The target was an AMIN-like domain-containing protein from Corynebacterium: MFVPGVLTVAALLTACGTGAEVAEPSIATASPERVAATKTQAASPSASALSAAAAPSNPAAPSTFAPPEGAPELTLEDVRVGSHEAYDRVVFEFSGNGLPGYRIQYSEQALQQASGHELAVAGNAILEVLVEGTPMDRLPSNPELVPAGPYQLATGNIAGITNGGTFENQSQFFIGLDQQRPFEVTVMDSPTRLVIDVHR

The starting binder was a nanobody: DVQLVESGGGLVQAGGSLGLSCAASGTISSDGFVGWYRQAPGKQREMVATSLSGGYTYYADSAKGRFTISRDNAKNTVYLQMNSLKPEDTAVYYCNYLEKSYDGPRPEYWGQGTQVTVSS

The target site combined strand residues, including Tyr87, Arg89, Glu184, Thr186, Arg193, Asp197 and His199, with loop residues such as Pro62, Glu85, Ala86 and Pro182. Numbering ran sequentially along each chain, without an antibody scheme. All structures and binding effects came from computation, not experiment. Each round mutated the template, meaning the best design up to that point.

## Round 1: G55H

All told, the G55H variant was predicted to bind more weakly. Gly55, in the binder's CDR2, had no steady target contact, and with histidine the complex could not be placed reliably. Contacts did not explain the loss.

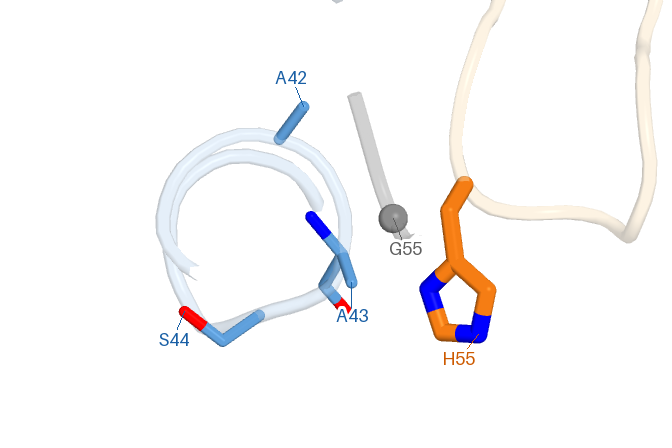
G55H near target Ala42, Ala43 and Ser44, with the old side chain gray, the new one orange and target residues blue. Throughout, dashed lines are the polar contacts of just the one model drawn; the text follows the consensus of the predictions, so the two can differ.

## Round 2: E108D

E108D appeared detrimental to predicted binding. Glu108, in CDR3, had hydrogen-bonded to the backbone of target Glu85 and Ala86 and packed against both and Tyr87. Aspartate gave no dependable pose, perhaps because it was too short to reach that backbone.

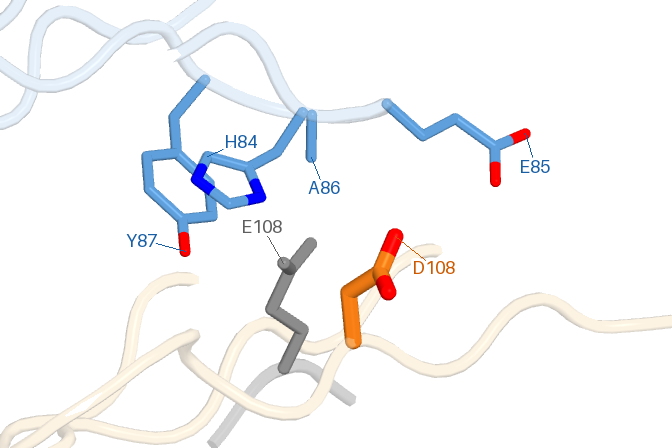
E108D beside target His84, Glu85, Ala86 and Tyr87.

## Round 3: R106N

R106N made modelled binding weaker. CDR3's Arg106 had formed salt bridges with target Glu184 and Asp197 and a backbone hydrogen bond to Tyr87. Short, neutral asparagine could not form such bridges, a likely reason the pose became uncertain.

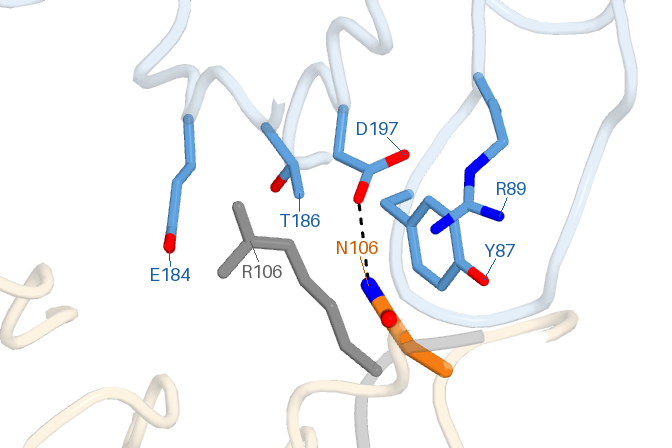
R106N with target Tyr87, Arg89, Glu184, Thr186 and Asp197.

## Round 4: E108Q

With E108Q applied, binding was expected to weaken. Glutamine kept the length of binder Glu108 and removed its charge next to target Glu85, yet no convincing pose emerged. The carboxylate's backbone hydrogen bonds may have outweighed the repulsion.

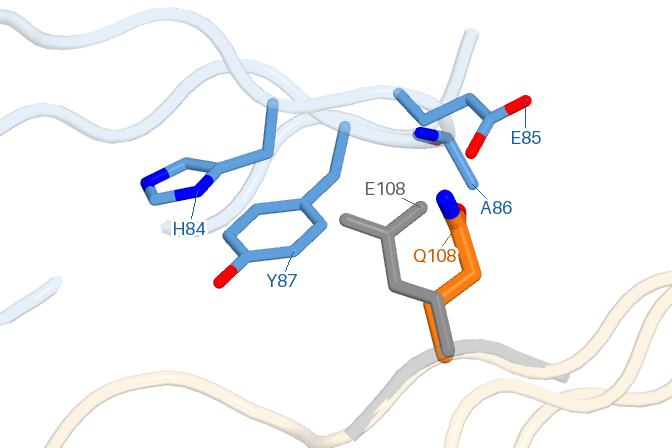
E108Q laid onto the earlier pose, beside target His84, Glu85, Ala86 and Tyr87.

## Round 5: Y58F

The Y58F variant was predicted to bind far more strongly. In CDR2, Tyr58 had packed against target Asn58, Pro59, Pro62 and Pro182. The pose shifted: phenylalanine kept Asn58 and Pro182, while binder Tyr56 took up Pro62. Shedding the hydroxyl plausibly suited this proline-rich surface. Y58F entered the template.

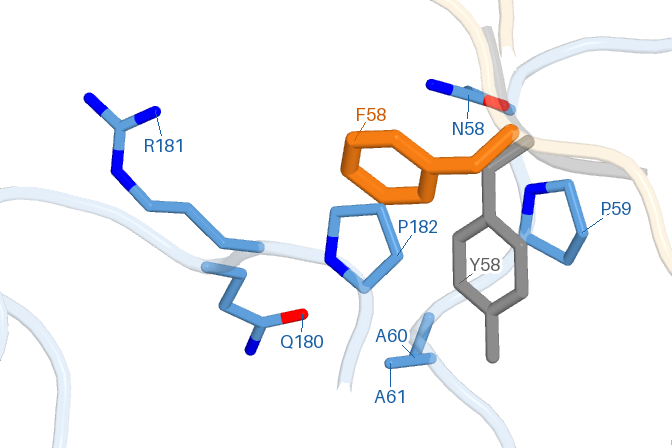
Y58F among target Asn58, Pro59, Ala60 and Pro182.

## Round 6: G54H/D103E

G54H/D103E appeared detrimental to computed binding. CDR2 position 54 had no steady contact before or after. In CDR3, Asp103 had formed a salt bridge with target Arg193, whereas glutamate only grazed Met188 in a shifted pose. Neither mutation could be blamed individually.

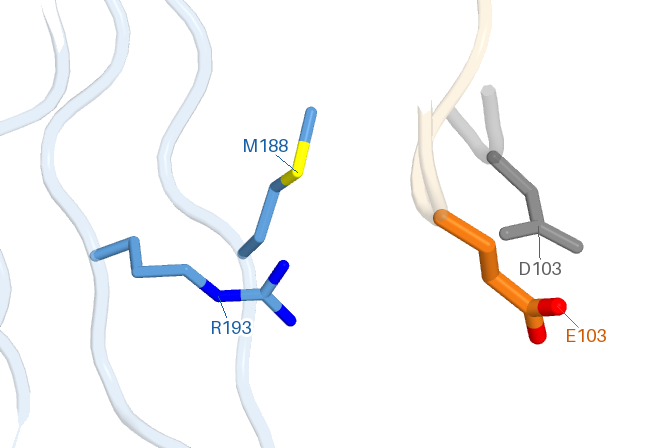
D103E near target Met188 and Arg193.

## Round 7: Y56M/Y59Q

Y56M/Y59Q made predicted binding stronger. In CDR2, Tyr56 had packed on target Pro62 and Tyr59 had made a backbone hydrogen bond to target Asn58, but neither replacement held a steady contact. The pose moved, and binder Ser53 gained hydrogen bonds to target Glu184, which may have accounted for the gain. Both mutations were carried forward, their contributions unseparated.

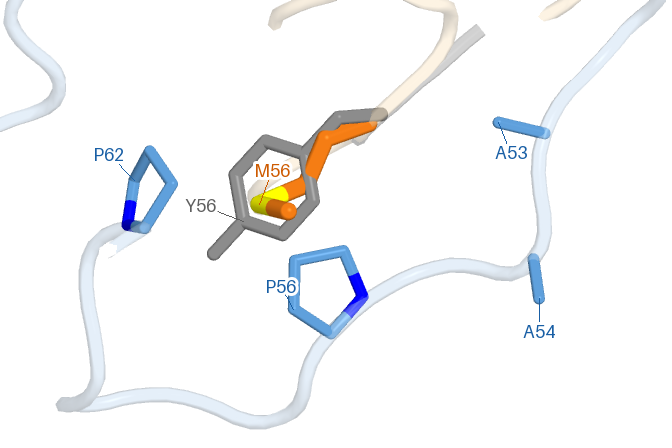
Y56M, with the old binder laid onto the new pose, near target Ala53, Ala54, Pro56 and Pro62.

## Round 8: F58L/N96S

With F58L/N96S applied, binding was expected to weaken sharply. Binder Phe58 had by then settled against target Pro62 and Pro182, while CDR3's Asn96 only brushed Ala86. The variant had no reliable pose. Losing the ring against the prolines was a plausible cause, though N96S could have contributed.

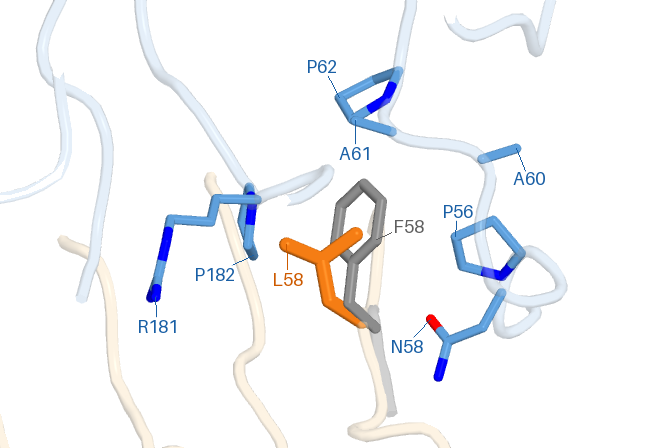
F58L laid onto the earlier pose, near target Ala60, Pro62, Arg181 and Pro182.

## Round 9: F33S

Overall, the F33S variant bound more strongly in the prediction. CDR1's Phe33 had packed against target Glu184 and His199. Serine hydrogen-bonded to Glu184 instead, and binder Leu52 gained packing on His199, although Ser53 lost its bonds to Glu184. A small hydroxyl probably suited the carboxylate and left room for Leu52. F33S joined the template.

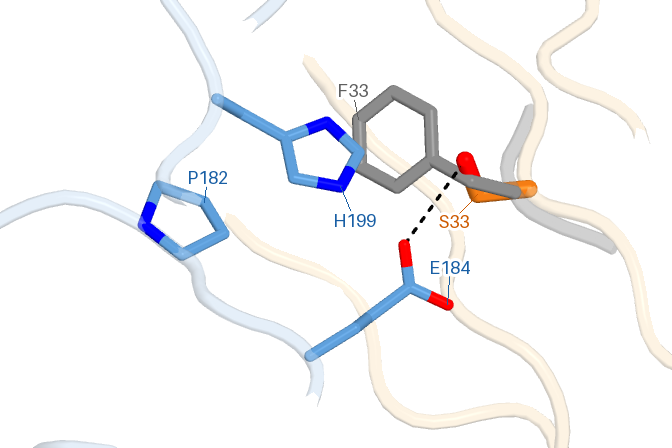
F33S beside target Pro182, Glu184 and His199.

## Round 10: D103H

D103H appeared inconsequential for predicted binding. Binder Asp103's salt bridge with target Arg193 gave way to glancing contacts with Met188 and Arg193, while framework Trp110 gained a hydrogen bond to target Glu85. The bridge seemed dispensable, or its loss was offset. The template kept aspartate.

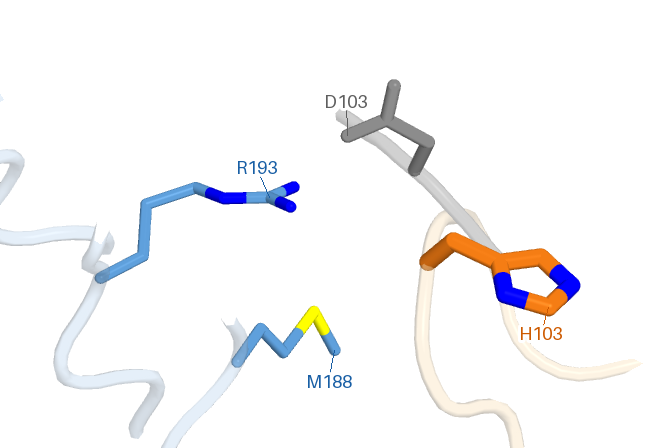
D103H near target Met188 and Arg193.

## Round 11: L98S/G104D

L98S/G104D made modelled binding much weaker. In CDR3, Leu98 had packed on target Ala86 and Tyr87, and Gly104's backbone had hydrogen-bonded to Arg89. No trustworthy pose remained. Serine removed hydrophobic bulk and aspartate may have constrained the loop, so either could have been responsible.

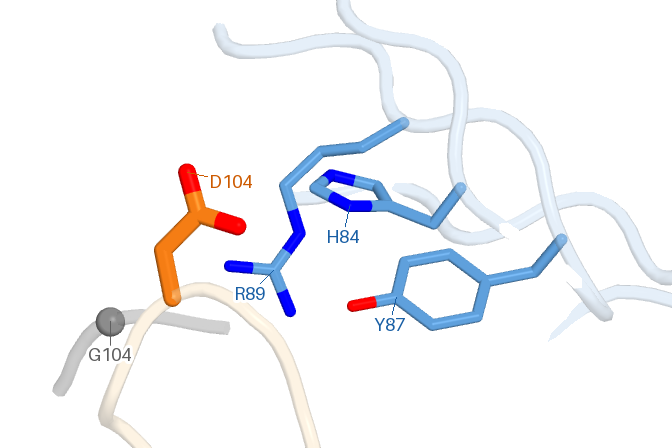
G104D near target His84, Tyr87 and Arg89.

## Round 12: E108D

When E108D was applied to the updated template, binding was expected to weaken. Aspartate lost Glu108's hydrogen bonds to the backbone of target Glu85 and Ala86, along with its packing, yet stayed near Glu85's negative charge. Binder Leu98 also lost Ala86. The shorter acid apparently kept the repulsion without the compensating bonds.

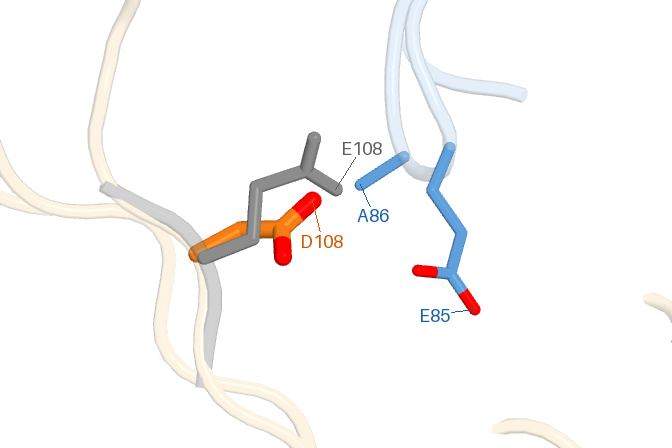
E108D, with the old binder laid onto the new pose, beside target Glu85 and Ala86.

## Round 13: F58L/E108W

All told, the F58L/E108W variant was predicted to bind far more weakly. It removed both the binder's ring against target Pro62 and Pro182 and its carboxylate at the Glu85 and Ala86 backbone. The pose was unresolved, and the two effects could not be separated.

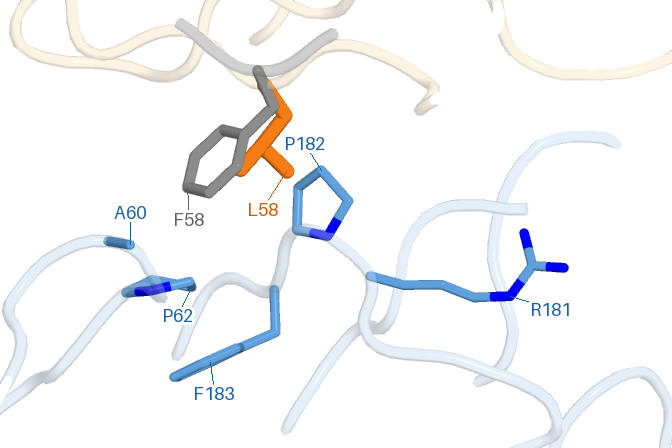
F58L laid onto the earlier pose, near target Pro62, Arg181, Pro182 and Phe183.

## Round 14: G104S

G104S appeared detrimental to computed binding. Binder Gly104's backbone hydrogen bond to target Arg89 was lost, and serine only skimmed His84 and Arg89. In the shifted pose, binder Arg106 lay near the like-charged Arg89, and binder Lys100 lost its hydrogen bond to target Thr186. The loop probably needed glycine's flexibility or small size.

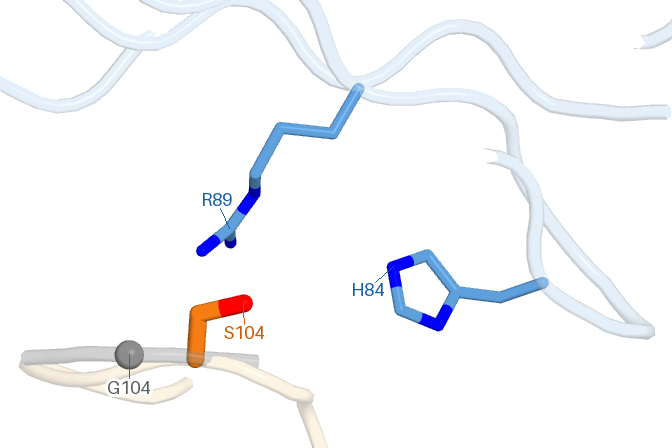
G104S beside target His84 and Arg89.

## Round 15: S33I

S33I made predicted binding far weaker. Isoleucine traded binder Ser33's hydrogen bond to target Glu184 for packing on Glu184 and His199. Binder Leu52 lost both those residues, and framework Met47 lost target Pro182. Like the original phenylalanine, a nonpolar group here seemed to crowd out Leu52 while offering the carboxylate no partner.

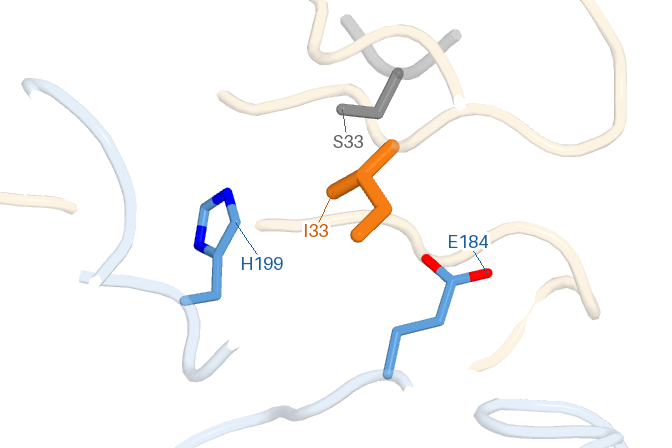
S33I beside target Glu184 and His199.

## Round 16: L98T

With L98T applied, binding was expected to weaken greatly. Binder Leu98 had covered target Ala86 and Tyr87, but threonine reached only Tyr87, and binder Met47 lost target Pro182. This patch apparently required a longer hydrophobic side chain.

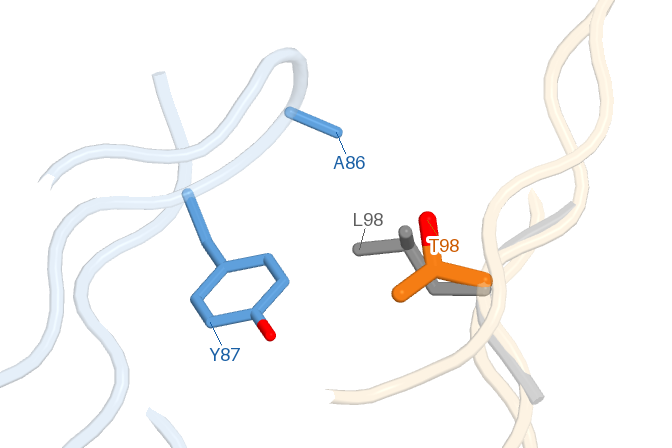
L98T, with the old binder laid onto the new pose, beside target Ala86 and Tyr87.

## Round 17: S101D

The S101D variant was predicted to bind far more weakly. CDR3's Ser101 had only grazed target Thr186 and Met188, and aspartate only Met188, so direct contacts explained little. The pose shifted, costing binder Phe58 its packing on target Pro62 and binder Lys100 its hydrogen bond to Thr186. The added charge may have disturbed the loop.

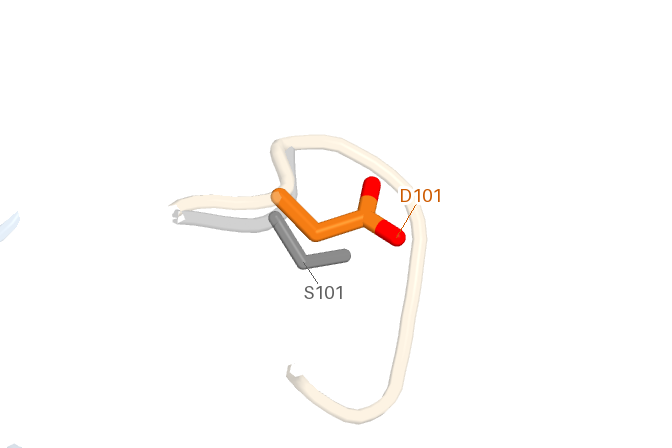
S101D, with the old binder laid onto the new pose and no target residue close enough to draw.

## The final design

The best design carried F33S/Y56M/Y58F/Y59Q: DVQLVESGGGLVQAGGSLGLSCAASGTISSDGSVGWYRQAPGKQREMVATSLSGGMTFQADSAKGRFTISRDNAKNTVYLQMNSLKPEDTAVYYCNYLEKSYDGPRPEYWGQGTQVTVSS

It was predicted to bind far more strongly than the starting nanobody, with a confidently modelled interface in which binder Met56 now also packed on target Pro62.

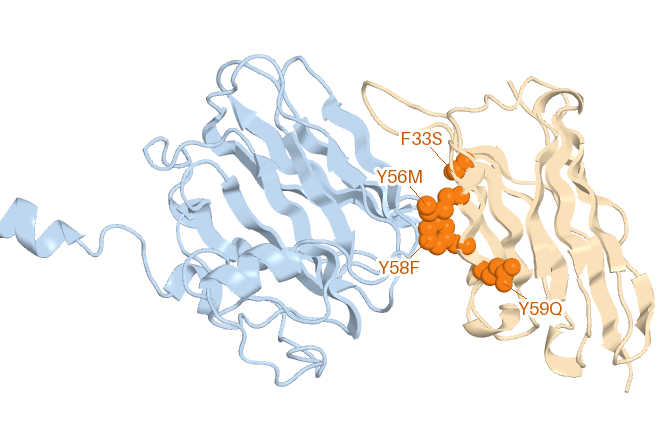
The final complex, target pale blue and binder pale orange, with side chains that differ from the start as orange spheres.

## What the target wanted

The predictions favored an unchanged CDR3 core. Arginine at binder position 106 bridged target Glu184 and Asp197, glutamate at 108 reached the Glu85 and Ala86 backbone, leucine at 98 covered Ala86 and Tyr87, and glycine at 104 bonded through its backbone to Arg89. Outside CDR3, they favored phenylalanine at binder position 58 against target Pro62 and Pro182, and a small hydrogen-bonding residue at 33 facing Glu184, leaving His199 to binder Leu52. Methionine at 56 and glutamine at 59 were supported only as a pair, while position 103 tolerated histidine.

The predictions argued against nonpolar bulk at binder position 33, shorter side chains at 98, 106 or 108, and neutralizing Glu108 merely because it sat near another acid. They also disfavored replacing Gly104, adding histidine at 55 or placing aspartate at 101, the last two despite having little or no direct contact with the target.